# A Nanobody Against a Bacterial 3D Domain-Containing Protein

The target is a bacterial 3D domain-containing protein with the sequence: MIAEHTVVATAYSSTPDQTDDTPFTTASGTTVRDGIVATNFLPFGTLIRIPKLFGDKIFVVEDRMNRRYKTRIDIWFPERELAKIFGIKKVSIEVVAMAPQN

The starting nanobody, numbered sequentially along its chain, is: QLQLVETGGGLVKPGGSLRLSCVVSGFGIGFYMIAWVRQAPGKELEWVSTIIRFAGKTYYEDSVRGRFTISTDNAKNTLYLQMSSLKPEDTAVYYCARSRSPKHHRPRDFEPWGQGTQVTVSS

Predicted structure:
């Protein structure tokens, strides 16, 4: 574990009402998929865990979210209804690796 | 394709314990509602327990509450059912299944299903 943060987490799916103008393409240019998170305060490629909710599952930062949110994460969900059930909550995240320097 | 495979069933004496596992491929269980459902010989399917890991919620049918514990290992994409204080009436085929509803537990409210694992509680 490199770092730990307590953040507000939300969820999004690939729909226009929950994403920016490019709902299937991330800000880093990849396609949204299982294991992606959006945030504005970690470099693209950063690996994190969300232990209380997702255990040892590894998420990768590949997307950004609305610029007004400085310290939140937005977790990609495969379905809109599941994202709605997730809601909004405060969670602890663990940074487990930073992106390679390229 | 989507696949759920249950293991860990067997013969156990009353009062004993078993741990069932369900290895899932094709979707991430941490993002879905996942359940155990059982069918005793000659009886209808009976919902046992549901976990919604991303919401921090677990639910149990009344007859198993306090004896069974549902859990997941999201890194291994595996669902578990820890069964304790087993009774002859717990004898059934146990299925894991993805739930479509947090409130409803009819057979149509689950898709996909595993193949099942037999649990027999007998002297």
């Amino acid at each position: 574990m490199i770092a730990e943060h307590t953040v507000v987490a939300t969820a999004y799916s690939s729909t226009p009402d929950q994403t920016d103008d490019t709902p299937f393409t991330t800000a880093s240019g990849t396609t949204v998929r299982d294991g992606i998170v959006a945030t504005n305060f970690l470099p693209f490629g950063t690996l994190i865990r969300i232990p209380k909710l997702f255990g040892d599952k590894i998420f990768v930062v590949e997307d950004r979210m609305n610029r007004r949110y400085k310290t939140r994460i937005d977790i990609w969900f495969p379905e809109r209804e599941l994202a709605k059930i997730f809601g909004i909550k405060k969670v602890s995240i663990e940074v487990v690796a930073m992106a390679p320097q390229n | 394709q989507l696949q759920l495979v249950e293991t860990g069933g067997g013969l156990v004496k009353p009062g004993g314990s078993l741990r069932l596992s369900c290895v899932v491929s094709g979707f991430g269980i941490g993002f879905y509602m996942i359940a155990w459902v059982r069918q005793a010989p000659g009886k209808e399917l009976e919902w046992v327990s549901t976990i919604i890991r991303f919401a921090g919620k677990t639910y149990y049918e009344d007859s198993v509450r306090g004896r069974f514990t549902i859990s997941t290992d999201n890194a291994k994409n595996t669902l578990y059912l820890q069964m304790s204080s087993l009774k002859p009436e717990d004898t059934a085929v146990y299925y894991c299944a993805r739930s479509r509803s947090p409130k409803h537990h009819r057979p149509r409210d689950f898709e996909p299903w595993g193949q099942g694992t037999q649990v027999t509680v007998s002297s």

All structures and binding effects described here are predictions from computer-modelled interfaces, not measurements.

## The aromatic residues of CDR1 and CDR2 and their neighbours

The first candidate makes two swaps in the binder, Phe31 to Gly in CDR1 and Phe54 to Val in CDR2. In the starting design, Phe31 lies against target Asp34, Phe54, Lys57, Phe59, Phe77 and Pro78. The binder's Phe54 meets a hydrophobic patch made of the target's own Phe54 together with Phe77, Leu82, Ile85 and Phe86.

Our model suggests that these swaps hinder recognition of the target. It gives no reliable bound structure, but removing both rings probably costs much buried nonpolar surface. The starting design remains the parent sequence, which is replaced only when a candidate ranks above it.

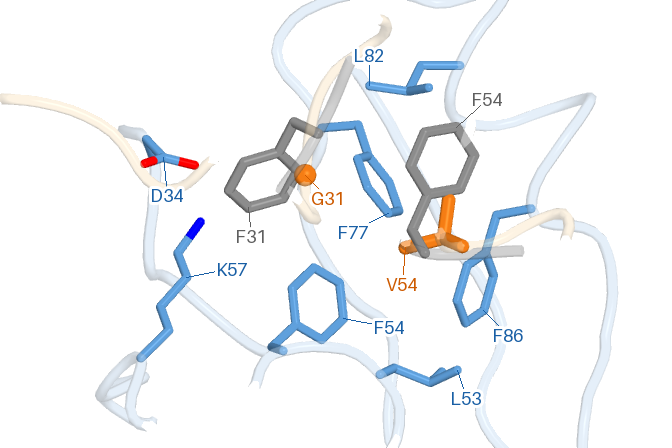
Binder Phe54 to Val and Phe31 to Gly near target Phe54, Lys57, Phe77 and Leu82, with old side chains gray, new ones orange and target residues blue. In every panel, a dashed line is a polar contact in that particular model; the text goes by what most predictions agree on, which may be fewer bonds.

The next candidate combines Gly30 to Asn with Phe54 to Tyr. Binder Gly30 only grazes target Phe54, while the ring being replaced rests on the hydrophobic patch. Once this variant is adopted, the binder is predicted to hold the target more loosely. Its new contacts are uncertain. Burying a tyrosine hydroxyl may be costly, or the loop may need the flexibility of glycine.

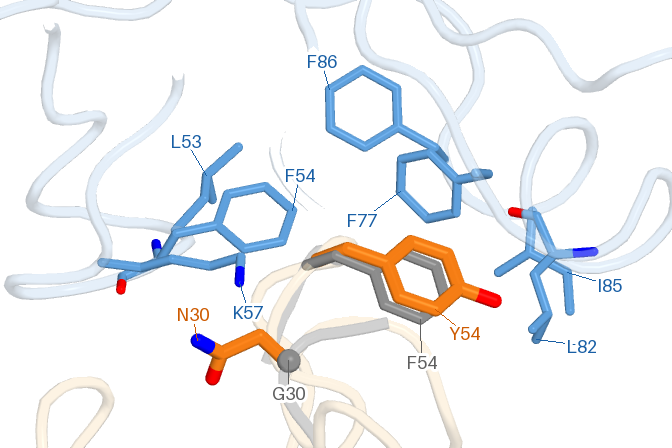
Binder Phe54 to Tyr and Gly30 to Asn, laid onto the parent's pose beside target Phe54, Phe77 and Leu82.

Arg53 to Asp and Phe54 to Asp alter adjacent CDR2 residues. Next to the ring on the patch, binder Arg53 hydrogen-bonds to the backbone of target Pro51 and Lys52 and leans on target Leu53. Once the aspartates are introduced, the computed interaction weakens. The complex cannot be placed with confidence, though stripping water from carboxylates against a nonpolar surface is a plausible penalty.

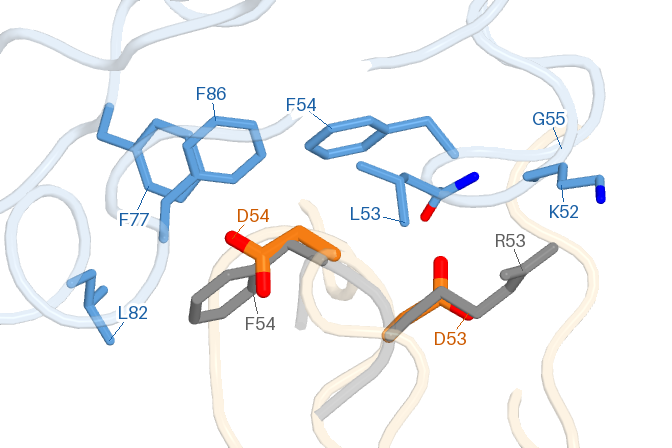
Binder Phe54 to Asp and Arg53 to Asp, superimposed on the parent's pose near target Lys52, Leu53, Phe54 and Phe77.

At the same binder positions, Arg53 to Phe replaces the hydrogen-bond donor and Phe54 to Leu replaces the ring on the patch. In this variant, the predicted interaction with the target is weakened. No dependable geometry emerges, but hydrophobic character alone appears insufficient for this pair of positions.

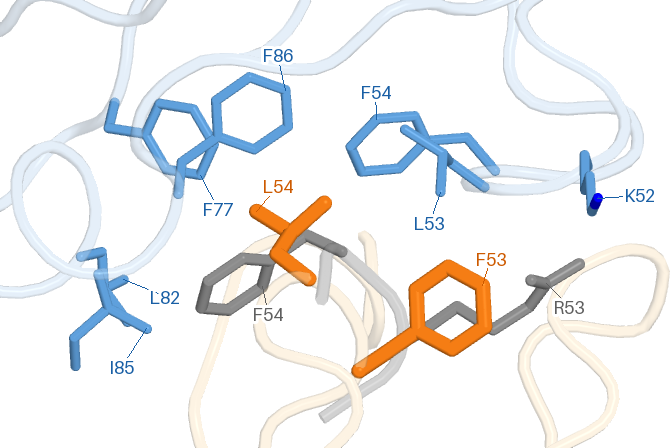
Binder Phe54 to Leu and Arg53 to Phe beside target Leu53, Phe54, Phe77 and Ile85.

Another candidate pairs Tyr32 to Leu with Ala55 to Arg. Binder Tyr32 rests on target Pro78 and Leu82, and binder Ala55 just reaches target Lys89. The model suggests that the pair impairs recognition, and it leaves the new contacts unresolved. Leucine may cover the proline less well than a flat ring does, or arginine may be repelled by the lysine.

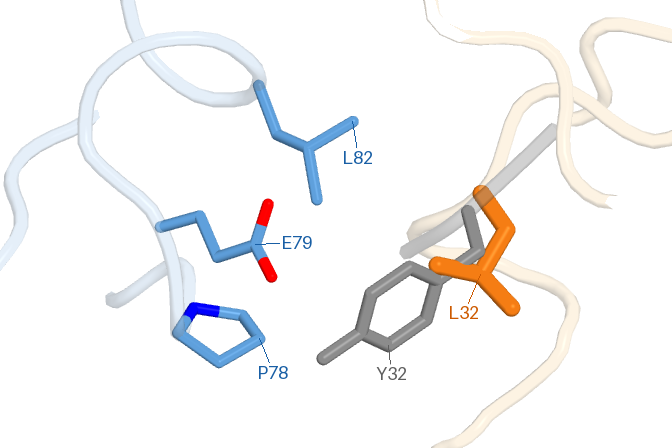
Binder Tyr32 to Leu with target Pro78, Glu79 and Leu82.

Arg53 to Thr, made alone, shortens the binder side chain that reaches target Pro51, Lys52 and Leu53. With this swap adopted, the binder is expected to bind about as before, and the parent sequence is kept. The variant's placement is uncertain, but the result suggests that the arginine's hydrogen bonds bring little net benefit, perhaps because water can satisfy the same groups.

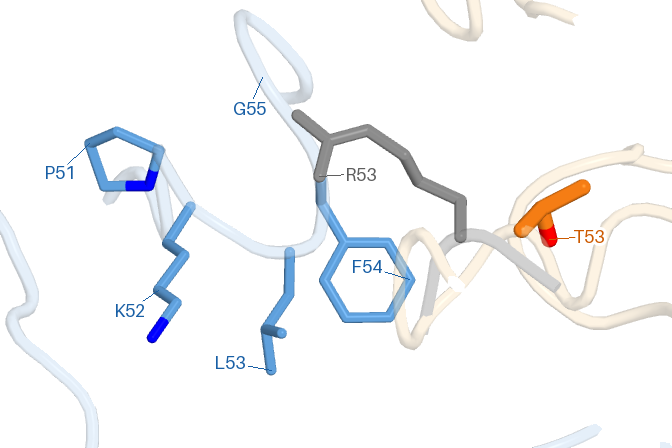
Binder Arg53 to Thr alongside target Pro51 through Gly55.

Phe54 to Leu, also made alone, exchanges the binder's ring on the hydrophobic patch for a branched aliphatic group. Once it is introduced, the modelled interaction weakens. Even without a trustworthy structure, the loss can now be assigned to this position. The likely reason is that leucine cannot span the patch or meet its aromatic residues as phenylalanine does.

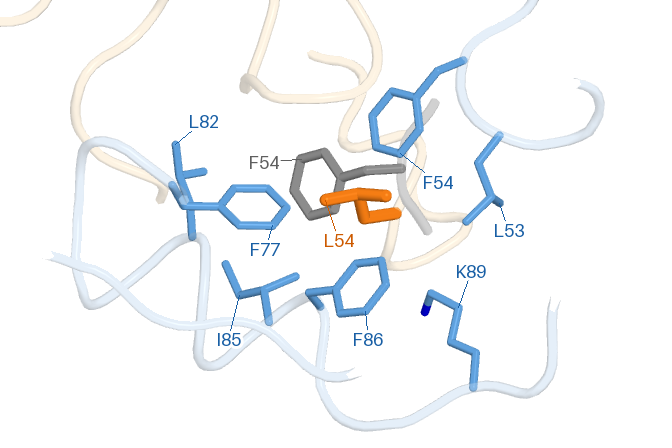
Binder Phe54 to Leu among target Phe54, Phe77, Leu82, Ile85 and Phe86.

Phe54 to Leu is then paired with Gly30 to Ile, which adds bulk where the binder only brushes target Phe54. In this variant, the predicted interaction is weaker than that of the parent sequence. Where the isoleucine sits is unclear, but it evidently does not make up for the missing ring.

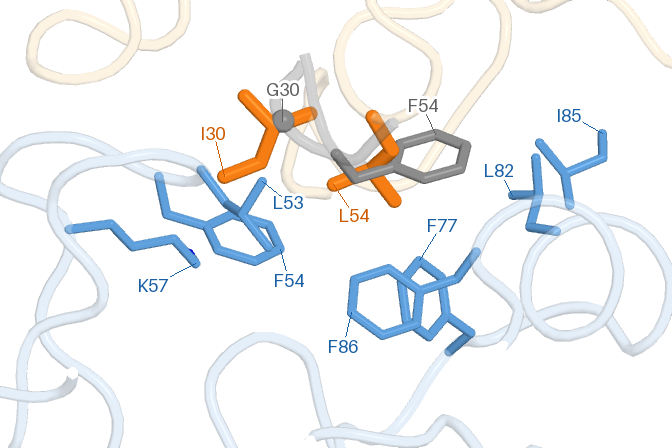
Binder Phe54 to Leu and Gly30 to Ile near target Phe54, Lys57, Phe77 and Leu82.

Arg53 to Tyr with Phe54 to Ile puts a ring at the binder position beside target Leu53 and a β-branched residue at the one facing the patch. Our model suggests that this arrangement hinders recognition. It offers no firm contacts, but an aromatic residue one step along the loop seems a poor substitute for one at position 54.

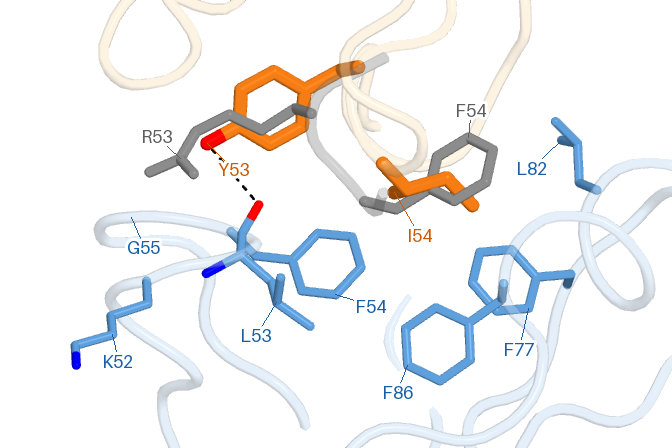
Binder Phe54 to Ile and Arg53 to Tyr with target Lys52, Leu53, Phe54 and Phe86.

## Position 31 and the adjoining hydrophobic patch

Phe31 to Met places a flexible thioether where the binder's ring touches target Asp34, Phe54, Lys57, Phe59, Phe77 and Pro78. Once this variant is adopted, the binder is predicted to bind more tightly, and the candidate becomes the parent sequence.

Met31 keeps the contacts with target Phe54, Lys57 and Phe77, while binder Met33, already on target Ile85, now reaches Leu82 as well. A pliable chain may let CDR1 as a whole settle more comfortably, even though this residue touches less of the target.

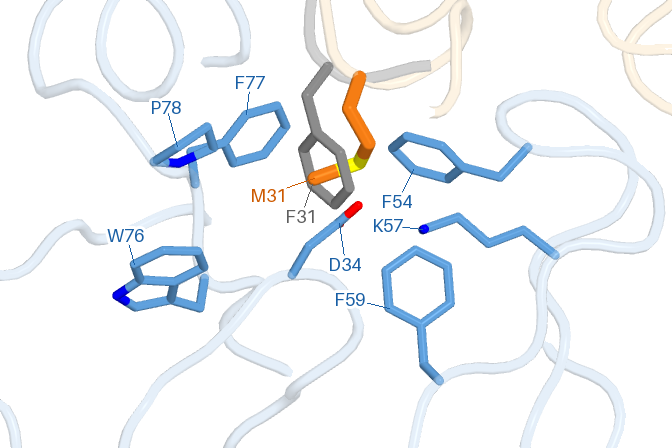
Binder Phe31 to Met among target Asp34, Phe54, Lys57, Phe59, Phe77 and Pro78.

Phe54 to Met applies the same exchange to CDR2. In the new parent sequence, binder Phe54 covers the patch and its backbone hydrogen-bonds to target Lys89. Once methionine is introduced here, the computed interaction weakens. No reliable pose is available, but this site appears to need a broad, rigid face. A swap that suits one hydrophobic site need not suit the next.

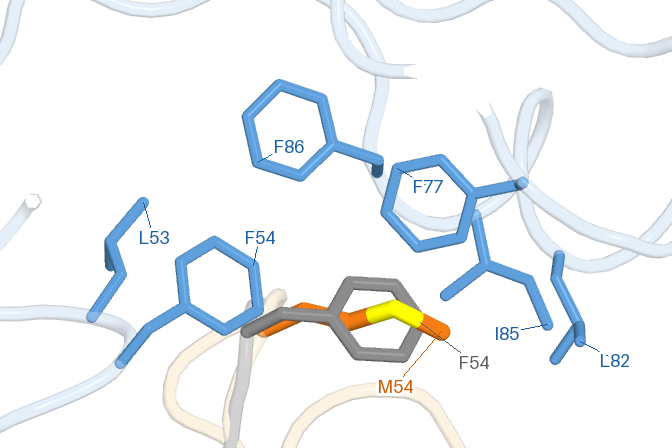
Binder Phe54 to Met facing target Phe54, Phe77, Leu82, Ile85 and Phe86.

The following candidate carries Met31 to Asp and Arg53 to Trp. Binder Met31 lies on target Phe54, Lys57 and Phe77, and binder Arg53 donates a hydrogen bond to the backbone of target Lys52. In this variant, the predicted interaction is greatly weakened, and its geometry is undetermined. A charge beside the target's rings may be costly despite the nearby lysine, and the bulky tryptophan may add to the damage.

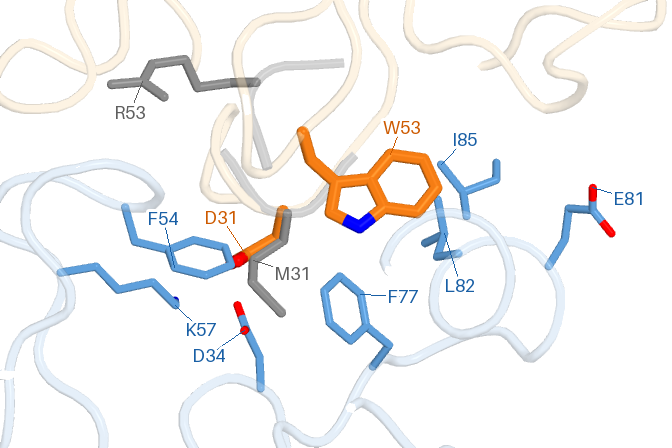
Binder Met31 to Asp and Arg53 to Trp, laid onto the parent's pose with target Phe54, Lys57, Phe77 and Leu82.

## The target helix around Leu82 and Ile85

Met33 to Gly removes a binder side chain that touches target Leu82 and Ile85, and the accompanying Phe54 to Ala trims the ring on the patch to a methyl group. The model suggests that these swaps severely hinder recognition. It cannot place the variant securely, but both old side chains cover the same helix, which is probably left poorly packed.

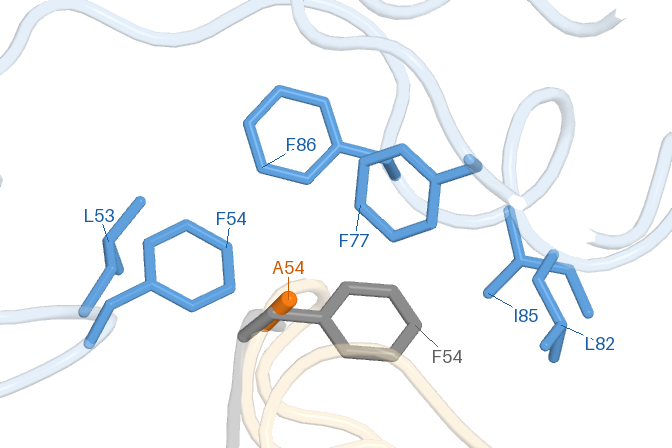
Binder Phe54 to Ala opposite target Phe54, Phe77, Leu82, Ile85 and Phe86.

Arg53 to Gly comes together with Pro102 to Ala in CDR3. The arginine bonds to the backbone of target Lys52, and the proline rests on target Ile85. With both swaps adopted, the binder is expected to bind more loosely.

Gly53 makes no lasting contact, and Ala102 only skims target Glu81. Binder Tyr32 also loses target Leu82, and binder Met33 loses target Ile85. Both swaps increase backbone freedom, which may explain why the loss spreads to unchanged residues.

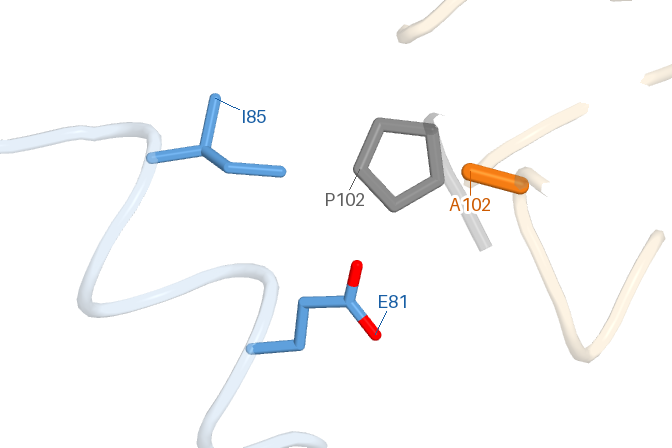
Binder Pro102 to Ala with target Glu81 and Ile85.

## CDR1 beside target Phe77

Ile29 to Leu changes a binder residue with no persistent target contact, while Met31 to Phe restores the ring at the site touching target Phe54, Lys57 and Phe77. Once both are introduced, the modelled interaction weakens.

Leu29 stays out of contact. Phe31 keeps the methionine's partners and adds target Pro78, and binder Arg98 gains a salt bridge to target Glu79, but binder Met33 loses target Leu82. This agrees with the earlier single swap at position 31 and suggests that additional contacts need not mean a better fit.

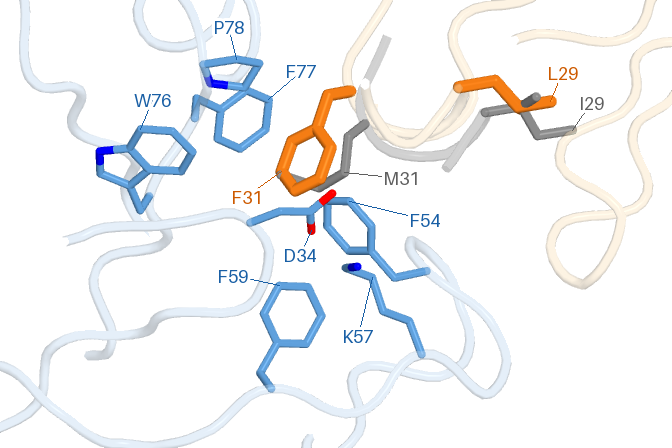
Binder Met31 to Phe and Ile29 to Leu near target Phe54, Lys57, Phe77 and Pro78.

## The side chains surrounding target Ile85

Ile52 to Trp and Pro102 to Ile enlarge binder residues that both press against target Ile85. In this variant, the predicted interaction is much weaker. No credible bound structure results. Tryptophan may crowd the helix, or CDR3 may lose a shape held by proline, and the two effects cannot be separated.

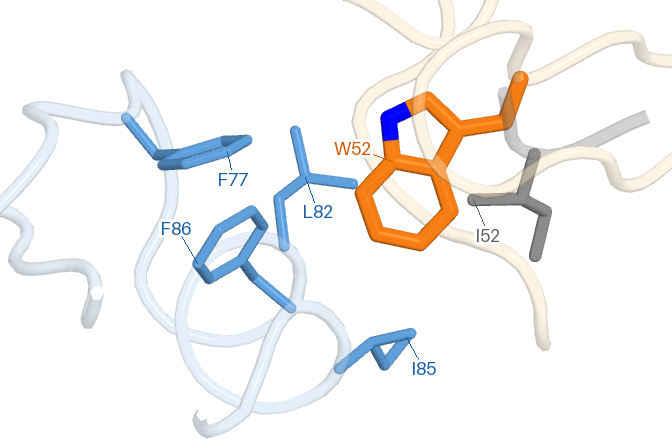
Binder Ile52 to Trp beside target Phe77, Leu82, Ile85 and Phe86.

Met33 to Ile and Ala55 to Val bring β-branched residues to the same region. Binder Met33 touches target Leu82 and Ile85, whereas binder Ala55 only brushes target Ile85 and Lys89. Our model suggests that the pair enhances recognition, and it becomes the parent sequence.

Ile33 keeps only target Leu82, Val55 settles against target Ile85, and binder Arg53 hydrogen-bonds to the backbone of target Leu53. Valine may fill space that alanine leaves open, although neither swap is tested alone.

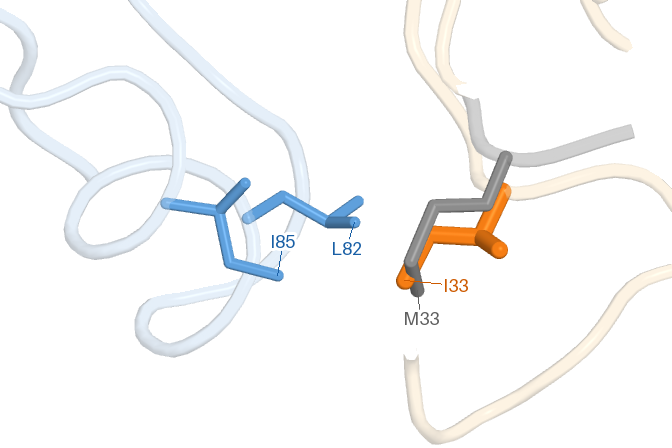
Binder Met33 to Ile with target Leu82 and Ile85.

Ile33 to Met then reverses one of those swaps, in company with Arg53 to Gln. The isoleucine touches target Leu82, and the arginine bonds to the backbone of target Leu53. Once this variant is adopted, the binder is predicted to bind more tightly, and both swaps are kept.

Met33 again spans target Leu82 and Ile85. Gln53 lightly touches target Leu53, Phe54 and Gly55, and the binder's framework Asn74 gains a hydrogen bond to the backbone of target Phe54, as seen in the starting design. The benefit may come from fuller coverage of the helix, easier seating of the target loop, or both.

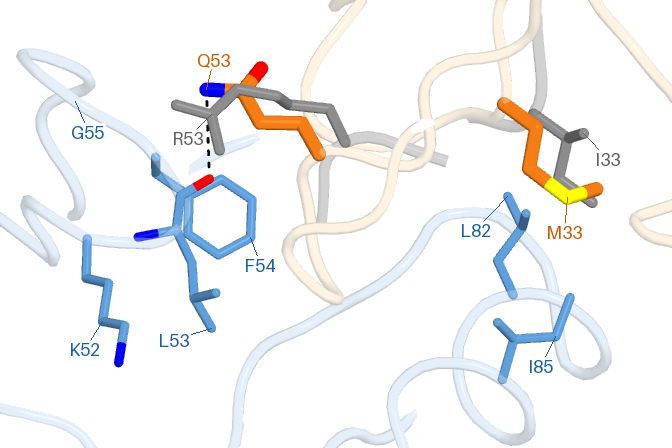
Binder Arg53 to Gln and Ile33 to Met with target Leu53, Phe54, Gly55, Leu82 and Ile85.

## The interface as a whole

The best design overall carries Phe31 to Met, Arg53 to Gln and Ala55 to Val. Its predicted binding ranks far above that of the starting design, and its interface is modelled with moderate confidence.

Its sequence is: QLQLVETGGGLVKPGGSLRLSCVVSGFGIGMYMIAWVRQAPGKELEWVSTIIQFVGKTYYEDSVRGRFTISTDNAKNTLYLQMSSLKPEDTAVYYCARSRSPKHHRPRDFEPWGQGTQVTVSS

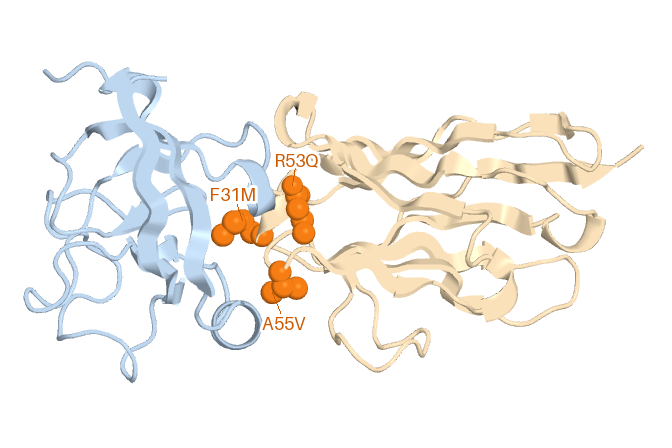
The final complex, with the target pale blue, the binder pale orange and side chains that differ from the start shown as orange spheres.

The predictions favor a binder that covers the target's Phe54, Phe77 and helical Leu82, Ile85 and Phe86 with well-fitted nonpolar side chains. Phenylalanine at binder position 54 is the clearest preference: leucine and methionine each fall short as single swaps, and every paired swap that replaces it also ranks lower. At position 31, flexible methionine is preferred to phenylalanine.

Around this core, the favored binder places Tyr32 on target Pro78 and Leu82, Met33 across target Leu82 and Ile85, and Val55 and Pro102 against target Ile85. Support for these choices comes from paired swaps and modelled contacts. Binder Asn74, never varied, supplies a hydrogen bond to the target backbone, and position 53 accepts a neutral polar residue such as glutamine or threonine.

The largest predicted losses, all from paired swaps, argue against aspartate at binder position 31 with tryptophan at 53, against cutting back the side chains at 33 and 54, and against enlarging those at 52 and 102.